Case Study: A Helical Minibinder Against a Response Regulator Aspartate Phosphatase

The target is a response regulator aspartate phosphatase from unclassified Geomicrobium; the sequence may be one domain of it.

Target sequence: MAFDRKIIRKLGKWCQSVQNEDVERADGEQRDVEHMLRHCKLTDEAKQYYEIIRFKHDMIKNDLLQNTLLKEKPQRDAMEETSEALDFLYHYMEGNLNYEERNYHASLLHYQTAKLYMKNIRGKKRAALFLQLGENLLKLGQVNLAKTQFNEALHISFGAYDQQNEYKRSQNMLASIQEPKSSPPVYESLLSRSLKRARSTQTNKQPFAFRNGYQYSPLK

Binder, starting design: DDDDDDDDEEEREVRRQMRKLRAALQGGDVAKAVEALADIVFESGSIDESRAAFREVARAVPKKYSRS

Folding the sequences together gives this model.
């Protein structure tokens, strides 16, 4: 099956814009990709990659909007932690509802939005979010991304006295995932090729990491 | 309302957390109300119970980004 080099290159530019957190450029690149999709069809592998990029793009837009709103309002530090916790709980609950209703794309968006409010969320709640993200990604067939979430939950809960259940659940989920011989190497291959082409016309960015400290640790 | 006089420890815990939540809201202690809400969401409450508790807290936080 032949790939359309033009759409793959545009996917790479879009991914790079998202990795750079350049929301304005990412919006433009997304529009270009979606316009092209009216005239051509993605392979199943490229479609999975498109969904991942779109999801991460939406997450960055939500983070930017939140930061803009905070800058435009008078600061009330005494209420900031409470408001952030409430926003976290809202999106976690809406994620759970949509997951139960089998609306796995909507649930994933809610769980990722909950991550934006995780700054002052500690312990079991952080690990629980990553566990739900991982299970959600499994429902969407994103095995490698799910492993990333389960490894993060494992890391958060490791050695934590009050998180033994989260640790055990993380281990069980990782053990239940089949060996990566069926991993989606094609989408990472498409991503690598797209990022290499985009980088040869632009400056250096890491091909697989959206954020060095954030995306690096949960590779398995 | 739930007239089920149940032996379910989780339902008893939800009712206890709801009393804490409402008492905190009456006292103006929104942070304490959010703590009780979190316990319902993560420990004891069903999805429906959690959403009902959330709506009570959200009404007490009048100009926020609670993403209602």
């Amino acid at each position: 099956m032949a790939f359309d080099r033009k759409i793959i290159r545009k996917l790479g530019k879009w991914c790079q814009s998202v990795q750079n957190e350049d929301v304005e450029r990412a919006d433009g690149e997304q529009r270009d990709v979606e316009h092209m999709l009216r005239h051509c069809k993605l392979t199943d592998e490229a479609k999975q990659y498109y969904e991942i990029i779109r999801f991460k793009h939406d997450m960055i837009k939500n983070d930017l909007l939140q930061n803009t709103l905070l800058k435009e309002k008078p600061q009330r530090d005494a209420m900031e932690e409470t408001s952030e916790a409430l926003d976290f709980l809202y999106h976690y609950m809406e994620g759970n509802l949509n997951y139960e209703e089998r609306n796995y794309h909507a649930s994933l968006l809610h769980y990722q939005t909950a991550k934006l409010y995780m700054k002052n969320i500690r312990g079991k709640k952080r690990a629980a979010l990553f566990l739900q993200l991982g299970e959600n990604l499994l429902k969407l067939g994103q095995v490698n991304l799910a492993k990333t979430q389960f490894n993060e939950a494992l890391h958060i809960s490791f050695g934590a006295y009050d998180q033994q259940n989260e640790y055990k659940r993380s281990q069980n989920m990782l053990a239940s995932i089949q060996e990566p011989k069926s991993s989606p190497p094609v989408y990472e291959s498409l991503l690598s090729r797209s990022l290499k082409r985009a980088r040869s016309t632009q400056t250096n960015k890491q091909p697989f990491a959206f954020r060095n400290g954030y995306q690096y640790s949960p590779l398995k | 309302d739930d007239d089920d006089d149940d032996d379910d420890e989780e339902e008893r815990e939800v009712r206890r957390q709801m009393r804490k939540l409402r008492a905190a809201l009456q006292g103006g202690d929104v942070a304490k109300a959010v703590e009780a809400l979190a316990d319902i969401v993560f420990e004891s409450g069903s999805i429906d119970e959690s959403r009902a508790a959330f709506r009570e807290v959200a009404r007490a936080v009048p100009k926020k980004y609670s993403r209602s």

The structures and binding effects described here are model predictions, not measurements, and experiments might show something different.

1. The first mutant carried the substitution E43Q on helix 2 of the binder. In the template, here the starting design, E43 formed a salt bridge with target K124. The substitution kept the side chain's size and polarity but removed its negative charge. Predicted affinity was essentially unchanged, and the template stayed as it was. Q43 kept only a marginal contact with K124. The lost ion pair had probably contributed little, as can happen when a charge pair is exposed to water.

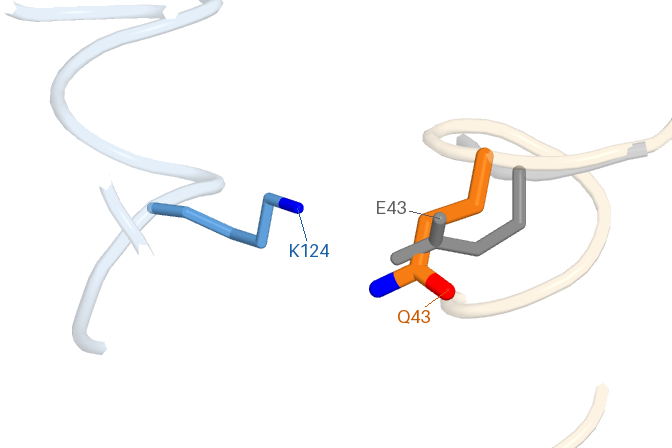
E43Q beside target residue K124, with the old side chain in gray, the new one in orange and the target's residue in blue. Dashes in these pictures mark polar contacts in a single prediction; a bond that most other predictions lack is treated as absent in the text.

2. The next mutant combined A38V + F42Q, both on helix 2. In the template, A38 lay against target L89, while F42 reached five target residues: F88, L89, Y92, K125 and A128. One substitution added a little bulk; the other exchanged an aromatic ring for a polar amide. Predicted affinity decreased sharply, and neither change was kept. The model gave no reliable placement for the mutant, so its contacts cannot be read. A polar side chain was probably a poor replacement for F42 among F88, L89 and Y92, but the pair does not show how much A38V contributed.

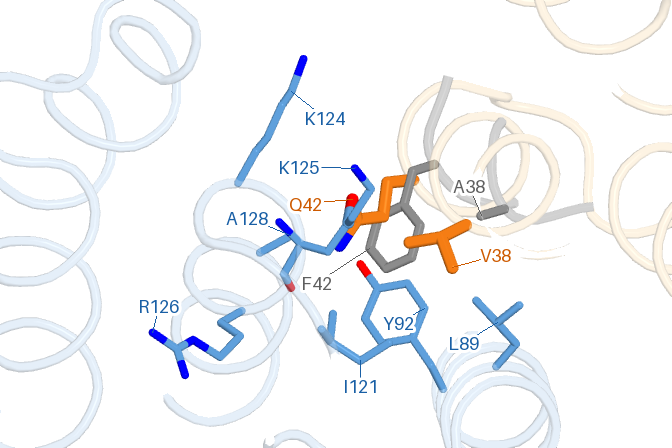
A38V + F42Q, with target residues L89, Y92, I121, K124, K125, R126 and A128.

3. V34F + F42A followed, again on helix 2. V34 touched target T82 in the template, and F42 made the broad set of contacts described above. The mutant enlarged the side chain at position 34 and cut the one at position 42 back to a methyl group. It came out far behind in the prediction, so the template was retained. Once more no dependable pose was obtained. Alanine is too small to fill the space of a phenylalanine, which may explain much of the loss, although the effect of V34F cannot be separated from it.

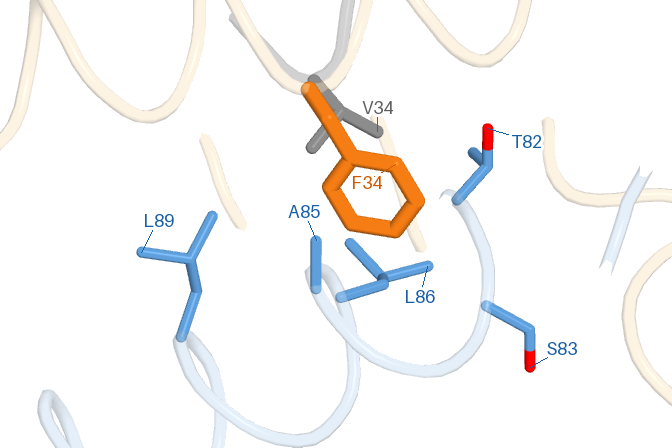
V34F, with the mutant laid onto the template's pose, near target residues T82, S83, A85, L86 and L89.

4. V41R placed a long, positively charged side chain on helix 2. In the template, V41 sat against target L89, Y92 and M93, a largely hydrophobic group. The substitution was computed to be strongly unfavorable and was dropped. The model could not place this mutant with confidence either, so there are no new contacts to interpret. The likely reason is the cost of burying a charge beside L89 and M93, where valine had offered a compact nonpolar surface.

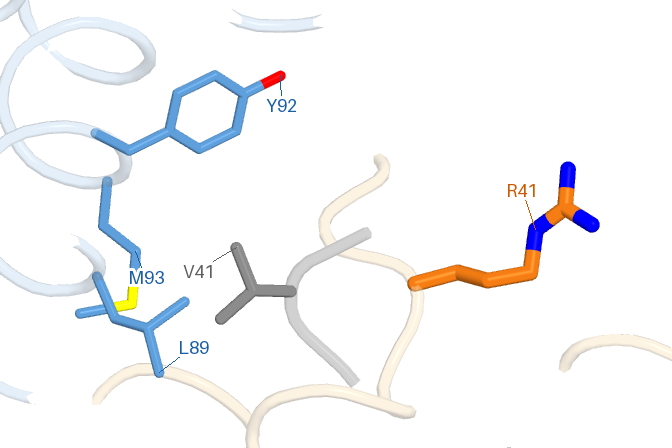
V41R, with the mutant laid onto the template's pose, near target residues L89, Y92 and M93.

5. F42D tested position 42 by itself. The template's phenylalanine touched target F88, L89, Y92, K125 and A128; aspartate is smaller and negatively charged, and one of those neighbors, K125, is a lysine. The prediction was a large loss, and F42 remained in the template. D42 did form a salt bridge with K125, but its contacts with the other four residues disappeared. The pose also shifted, and binder residues V41 and S50 lost contacts with L89 and M93 respectively. One ion pair apparently could not make up for the lost hydrophobic contact.

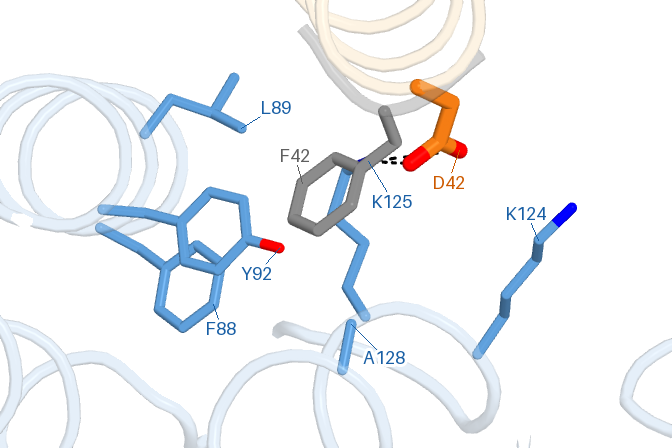
F42D, with target residues F88, L89, Y92, K124, K125 and A128.

6. S50M + F54M changed two positions on helix 3. In the template, S50 touched target M93, and F54 lay against L86, Y90 and M93. The mutant put a long, flexible, nonpolar side chain at both places. Predicted affinity fell by a wide margin, and the template was left unchanged. No trustworthy pose emerged. Two methionines may have been too bulky or too loosely ordered for this part of the interface, but the result does not say which of them did the harm.

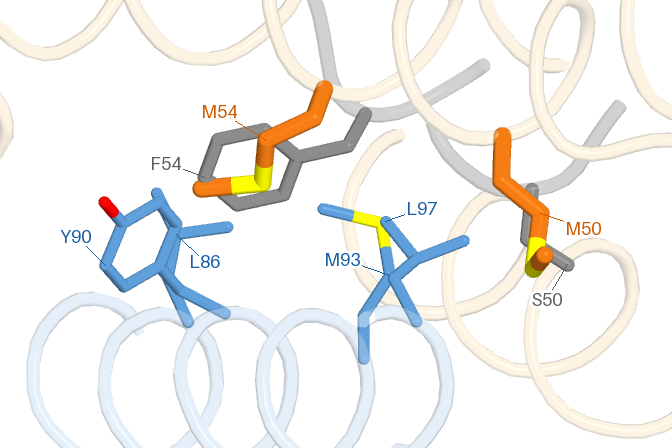
S50M + F54M, with target residues L86, Y90, M93 and L97.

7. Y65K moved attention to the loop after helix 3. Y65 rested against target D87 in the template, and lysine offered a positive charge that might have paired with that aspartate. The change was computed to be neutral, and the template kept its tyrosine. The expected pairing did not appear: after a shift in pose, K65 only grazed target S83. Elsewhere, binder A38 gained a contact with K125 and R51 lost one with L97. These small exchanges may have offset one another.

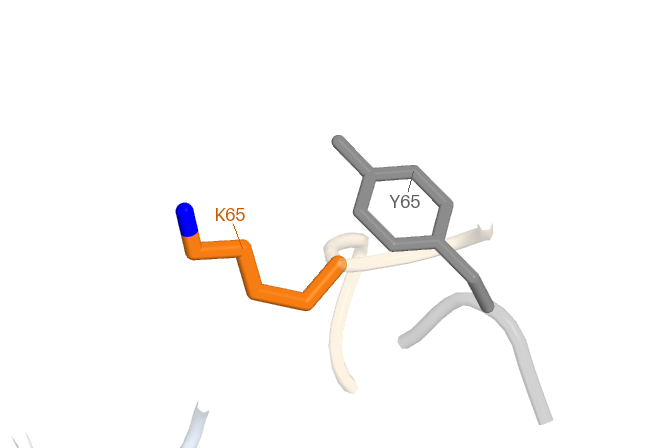
Y65K, with the template laid onto the mutant's pose; no target residue lies close enough to be drawn.

8. F54L returned to helix 3 with a single substitution. The template's F54 touched target L86, Y90 and M93; leucine is also hydrophobic but lacks the aromatic ring. The prediction showed no meaningful difference, and F54 stayed. L54 kept all three contacts and added L89. The pose shifted, bringing binder V30 and P62 against target M79 and R51 against M93. Leucine's nonpolar character was probably enough to preserve the contact, and the extra neighbors brought no clear predicted benefit.

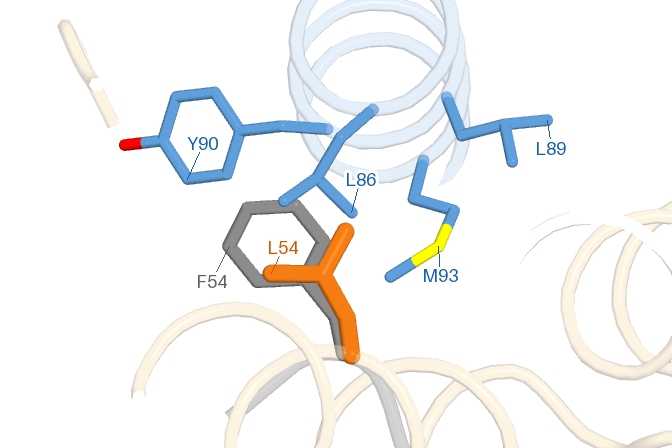
F54L, with target residues L86, L89, Y90 and M93.

9. A31H introduced a larger, polar ring on helix 2. The template's A31 was only just within reach of target T82. Predicted affinity held steady, and the alanine was retained. H31 came no closer to T82 than its predecessor had, while binder K63 gained a salt bridge with target D87. Position 31 probably sits at the margin of the interface, where a bigger side chain finds little to hold.

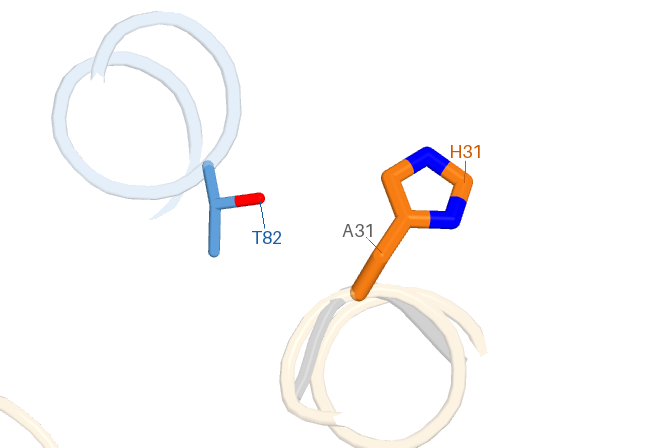
A31H, near target residue T82.

10. Y65F removed only the hydroxyl group from the loop tyrosine, which in the template touched target D87. The mutant was predicted to bind about as well as the template, which was not changed. F65 now lay against target M79, a suitable neighbor for a nonpolar ring. Binder D39 gained a salt bridge with K125, whereas V30 lost its contact with T82 and F42 its contact with L89. With gains and losses on both sides, the contacts do not point to a single cause for the flat result.

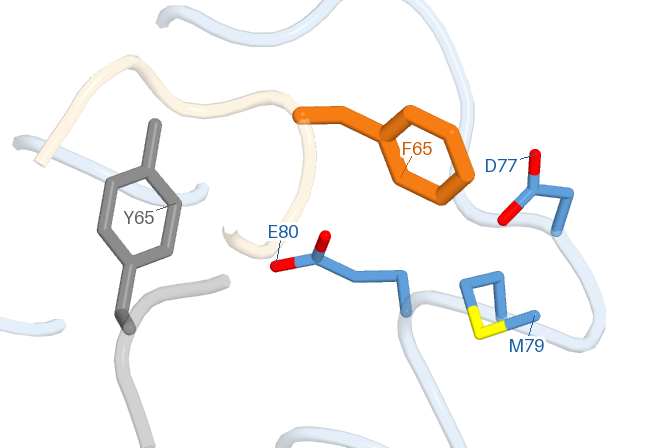
Y65F, with the template laid onto the mutant's pose, near target residues D77, M79 and E80.

11. S50I replaced the small, polar serine on helix 3 with a branched, nonpolar side chain. S50 touched target M93 in the template. The substitution was computed to be unfavorable, and serine was kept. I50 still met M93, but the pose shifted: binder V41 lost L89 and M93, and I47 lost N96, while V34 gained A85 and F54 gained L89. The added bulk at position 50 may have disturbed its neighbors more than its nonpolar surface helped.

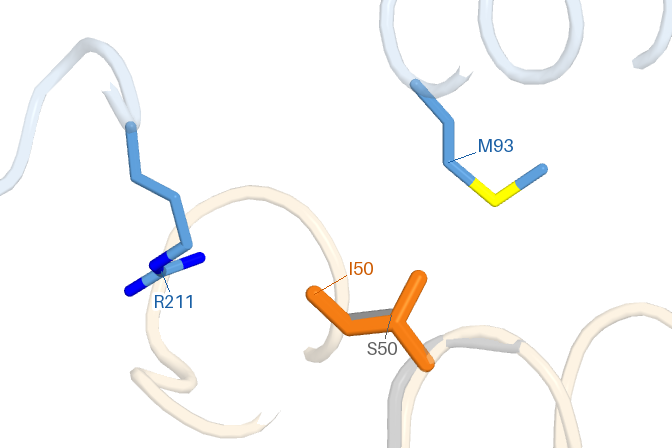
S50I, with the template laid onto the mutant's pose, near target residues M93 and R211.

12. S50V tried a slightly smaller branched side chain at the same position, where the template's serine touched target M93. This mutant also came out behind in the prediction, leaving the template intact. V50 retained the contact with M93, and the only listed loss was that between binder I47 and target N96. So a nonpolar partner for M93 was not enough here. As with isoleucine, size is a plausible cause, though the contacts alone do not prove it.

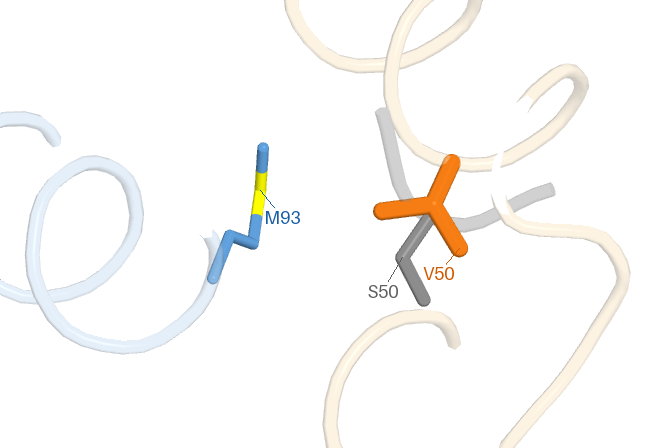
S50V, near target residue M93.

13. V30I lengthened a nonpolar side chain on helix 2 by one carbon. V30 touched target T82 in the template. Predicted affinity barely moved, and valine was retained. I30 had no steady contact with the target, yet this brought no clear penalty. The original contact with T82 was therefore probably a minor one.

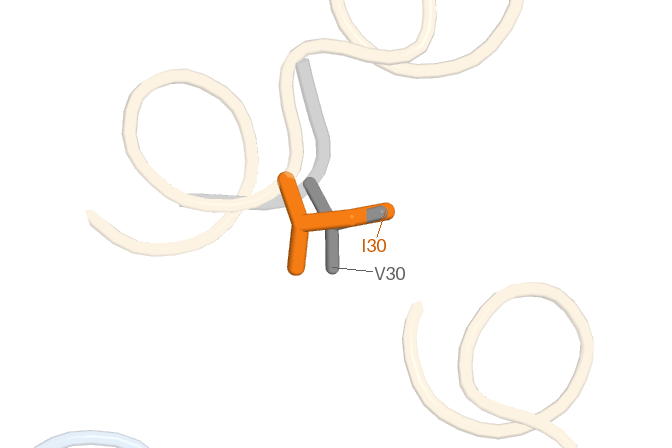
V30I, with the template laid onto the mutant's pose; no target residue lies close enough to be drawn.

14. F54H exchanged the helix 3 phenylalanine for a smaller aromatic ring that can also form hydrogen bonds. F54 lay against target L86, Y90 and M93. The result was a predicted gain, and F54H was carried forward into the template. The side chain of H54 kept all three contacts and added a hydrogen bond to the backbone of L86. The pose shifted as well: binder V30 exchanged T82 for M79, P62 reached M79, Y65 formed a hydrogen bond with D77, and I47 lost E100. Histidine's mix of aromatic and polar character probably suited this site.

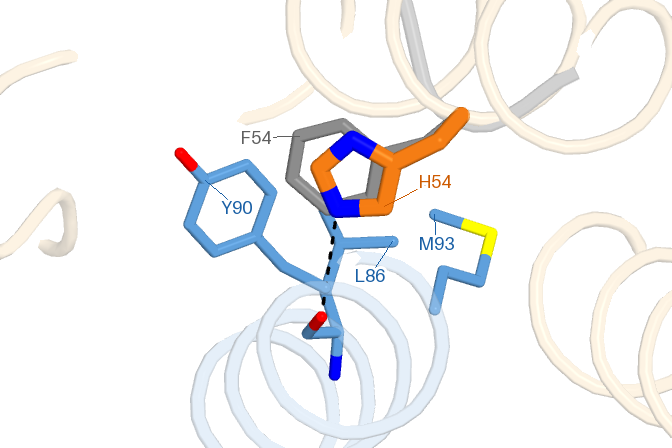
F54H, with the template laid onto the mutant's pose, near target residues L86, Y90 and M93.

15. A38M + I47H was built on the template now carrying H54. There, A38 on helix 2 touched target L89 and K125, and I47 on helix 3 touched L97. The mutant brought a longer nonpolar side chain to one position and a polar ring to the other. It came out ahead in the prediction, and both substitutions joined the template. M38 and H47 kept their predecessors' contacts. Binder R67 gained a salt bridge with target D87, while R51 lost L97. Methionine offers more nonpolar surface than alanine, which may have helped near L89, but the separate contributions are unknown.

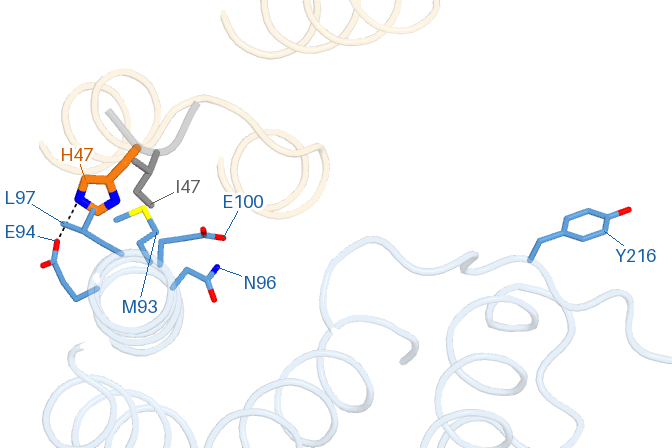
I47H, with target residues M93, E94, N96, L97, E100 and Y216.

16. R51K + A58V changed two helix 3 positions in the updated template. R51 formed a salt bridge with target E94, and A58 lay at the edge of L86. The mutant was predicted to bind less well, and neither substitution was kept. K51 paired with E100 instead of E94 and touched L97; V58 reached Y90. After a shift in pose, the H54 side chain exchanged its hydrogen bond to the L86 backbone for one to E94, V30 lost M79 and H47 lost L97. Losing these established contacts may have outweighed the new ones, but neither substitution can be blamed alone.

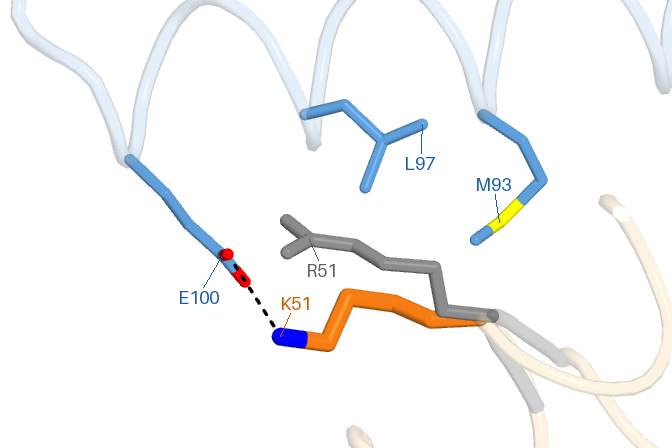
R51K, with the template laid onto the mutant's pose, near target residues M93, L97 and E100.

17. V34T + A58V paired a helix 2 change with the helix 3 valine seen above. V34 touched target T82 and L86 in the template; A58 was again at the edge of L86. Predicted affinity dropped steeply, and the template was retained. T34 touched A85 instead, and V58 reached Y90. The pose shifted, R51 lost its salt bridge with E94, and V30 and H47 lost M79 and L97. Binder K64 did gain a salt bridge with D87. Threonine is more polar than valine, which may have weakened the nonpolar contact, but A58V could also have contributed.

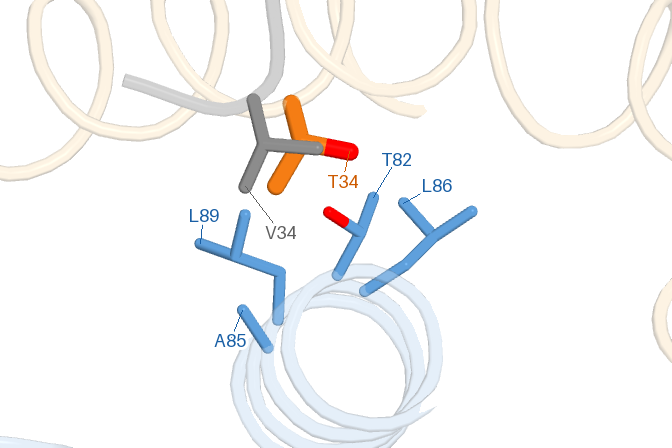
V34T, with target residues T82, A85, L86 and L89.

The best design was therefore the template carrying F54H, A38M and I47H, with a predicted affinity far above that of the starting design.

Final design: DDDDDDDDEEEREVRRQMRKLRAALQGGDVAKAVEALMDIVFESGSHDESRAAHREVARAVPKKYSRS

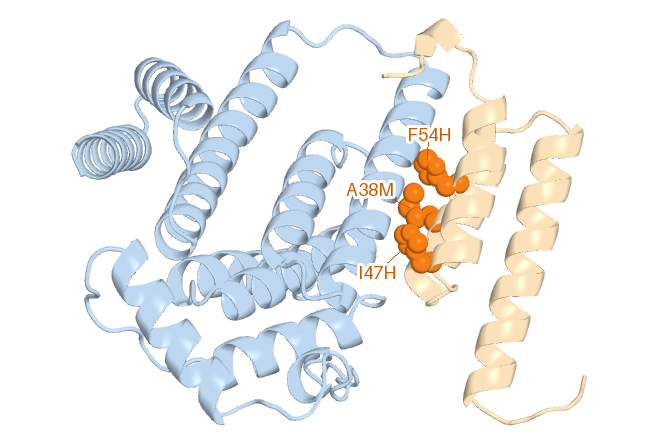
The whole final complex, with the target in pale blue, the binder in pale orange and the side chains that differ from the start as orange spheres.

What this target wants from a binder, according to the predictions, is first a firm nonpolar center on helix 2. Position 42 favors a large aromatic side chain against F88, L89, Y92, K125 and A128: aspartate alone was strongly unfavorable, and glutamine and alanine failed in combinations. Position 41 favors a compact nonpolar residue; arginine should be avoided. Methionine at position 38 is promising beside L89 and K125, though it was tested in its favorable form only together with I47H.

On helix 3, position 54 favors histidine, which can touch L86, Y90 and M93 while bonding to the L86 backbone. Leucine was merely tolerated in place of phenylalanine. Position 50 favors a small serine, since valine and isoleucine were both unfavorable despite keeping M93. Keeping R51 opposite E94, V34 near T82 and L86, and A58 small is the cautious choice, but those lessons come from paired substitutions.

Positions 30, 31, 43 and 65 were more forgiving in the single changes tried. The broad advice is to protect the nonpolar center, add polar groups where they can bond without giving up existing contacts, and not to expect one new salt bridge to repay the loss of a large buried side chain.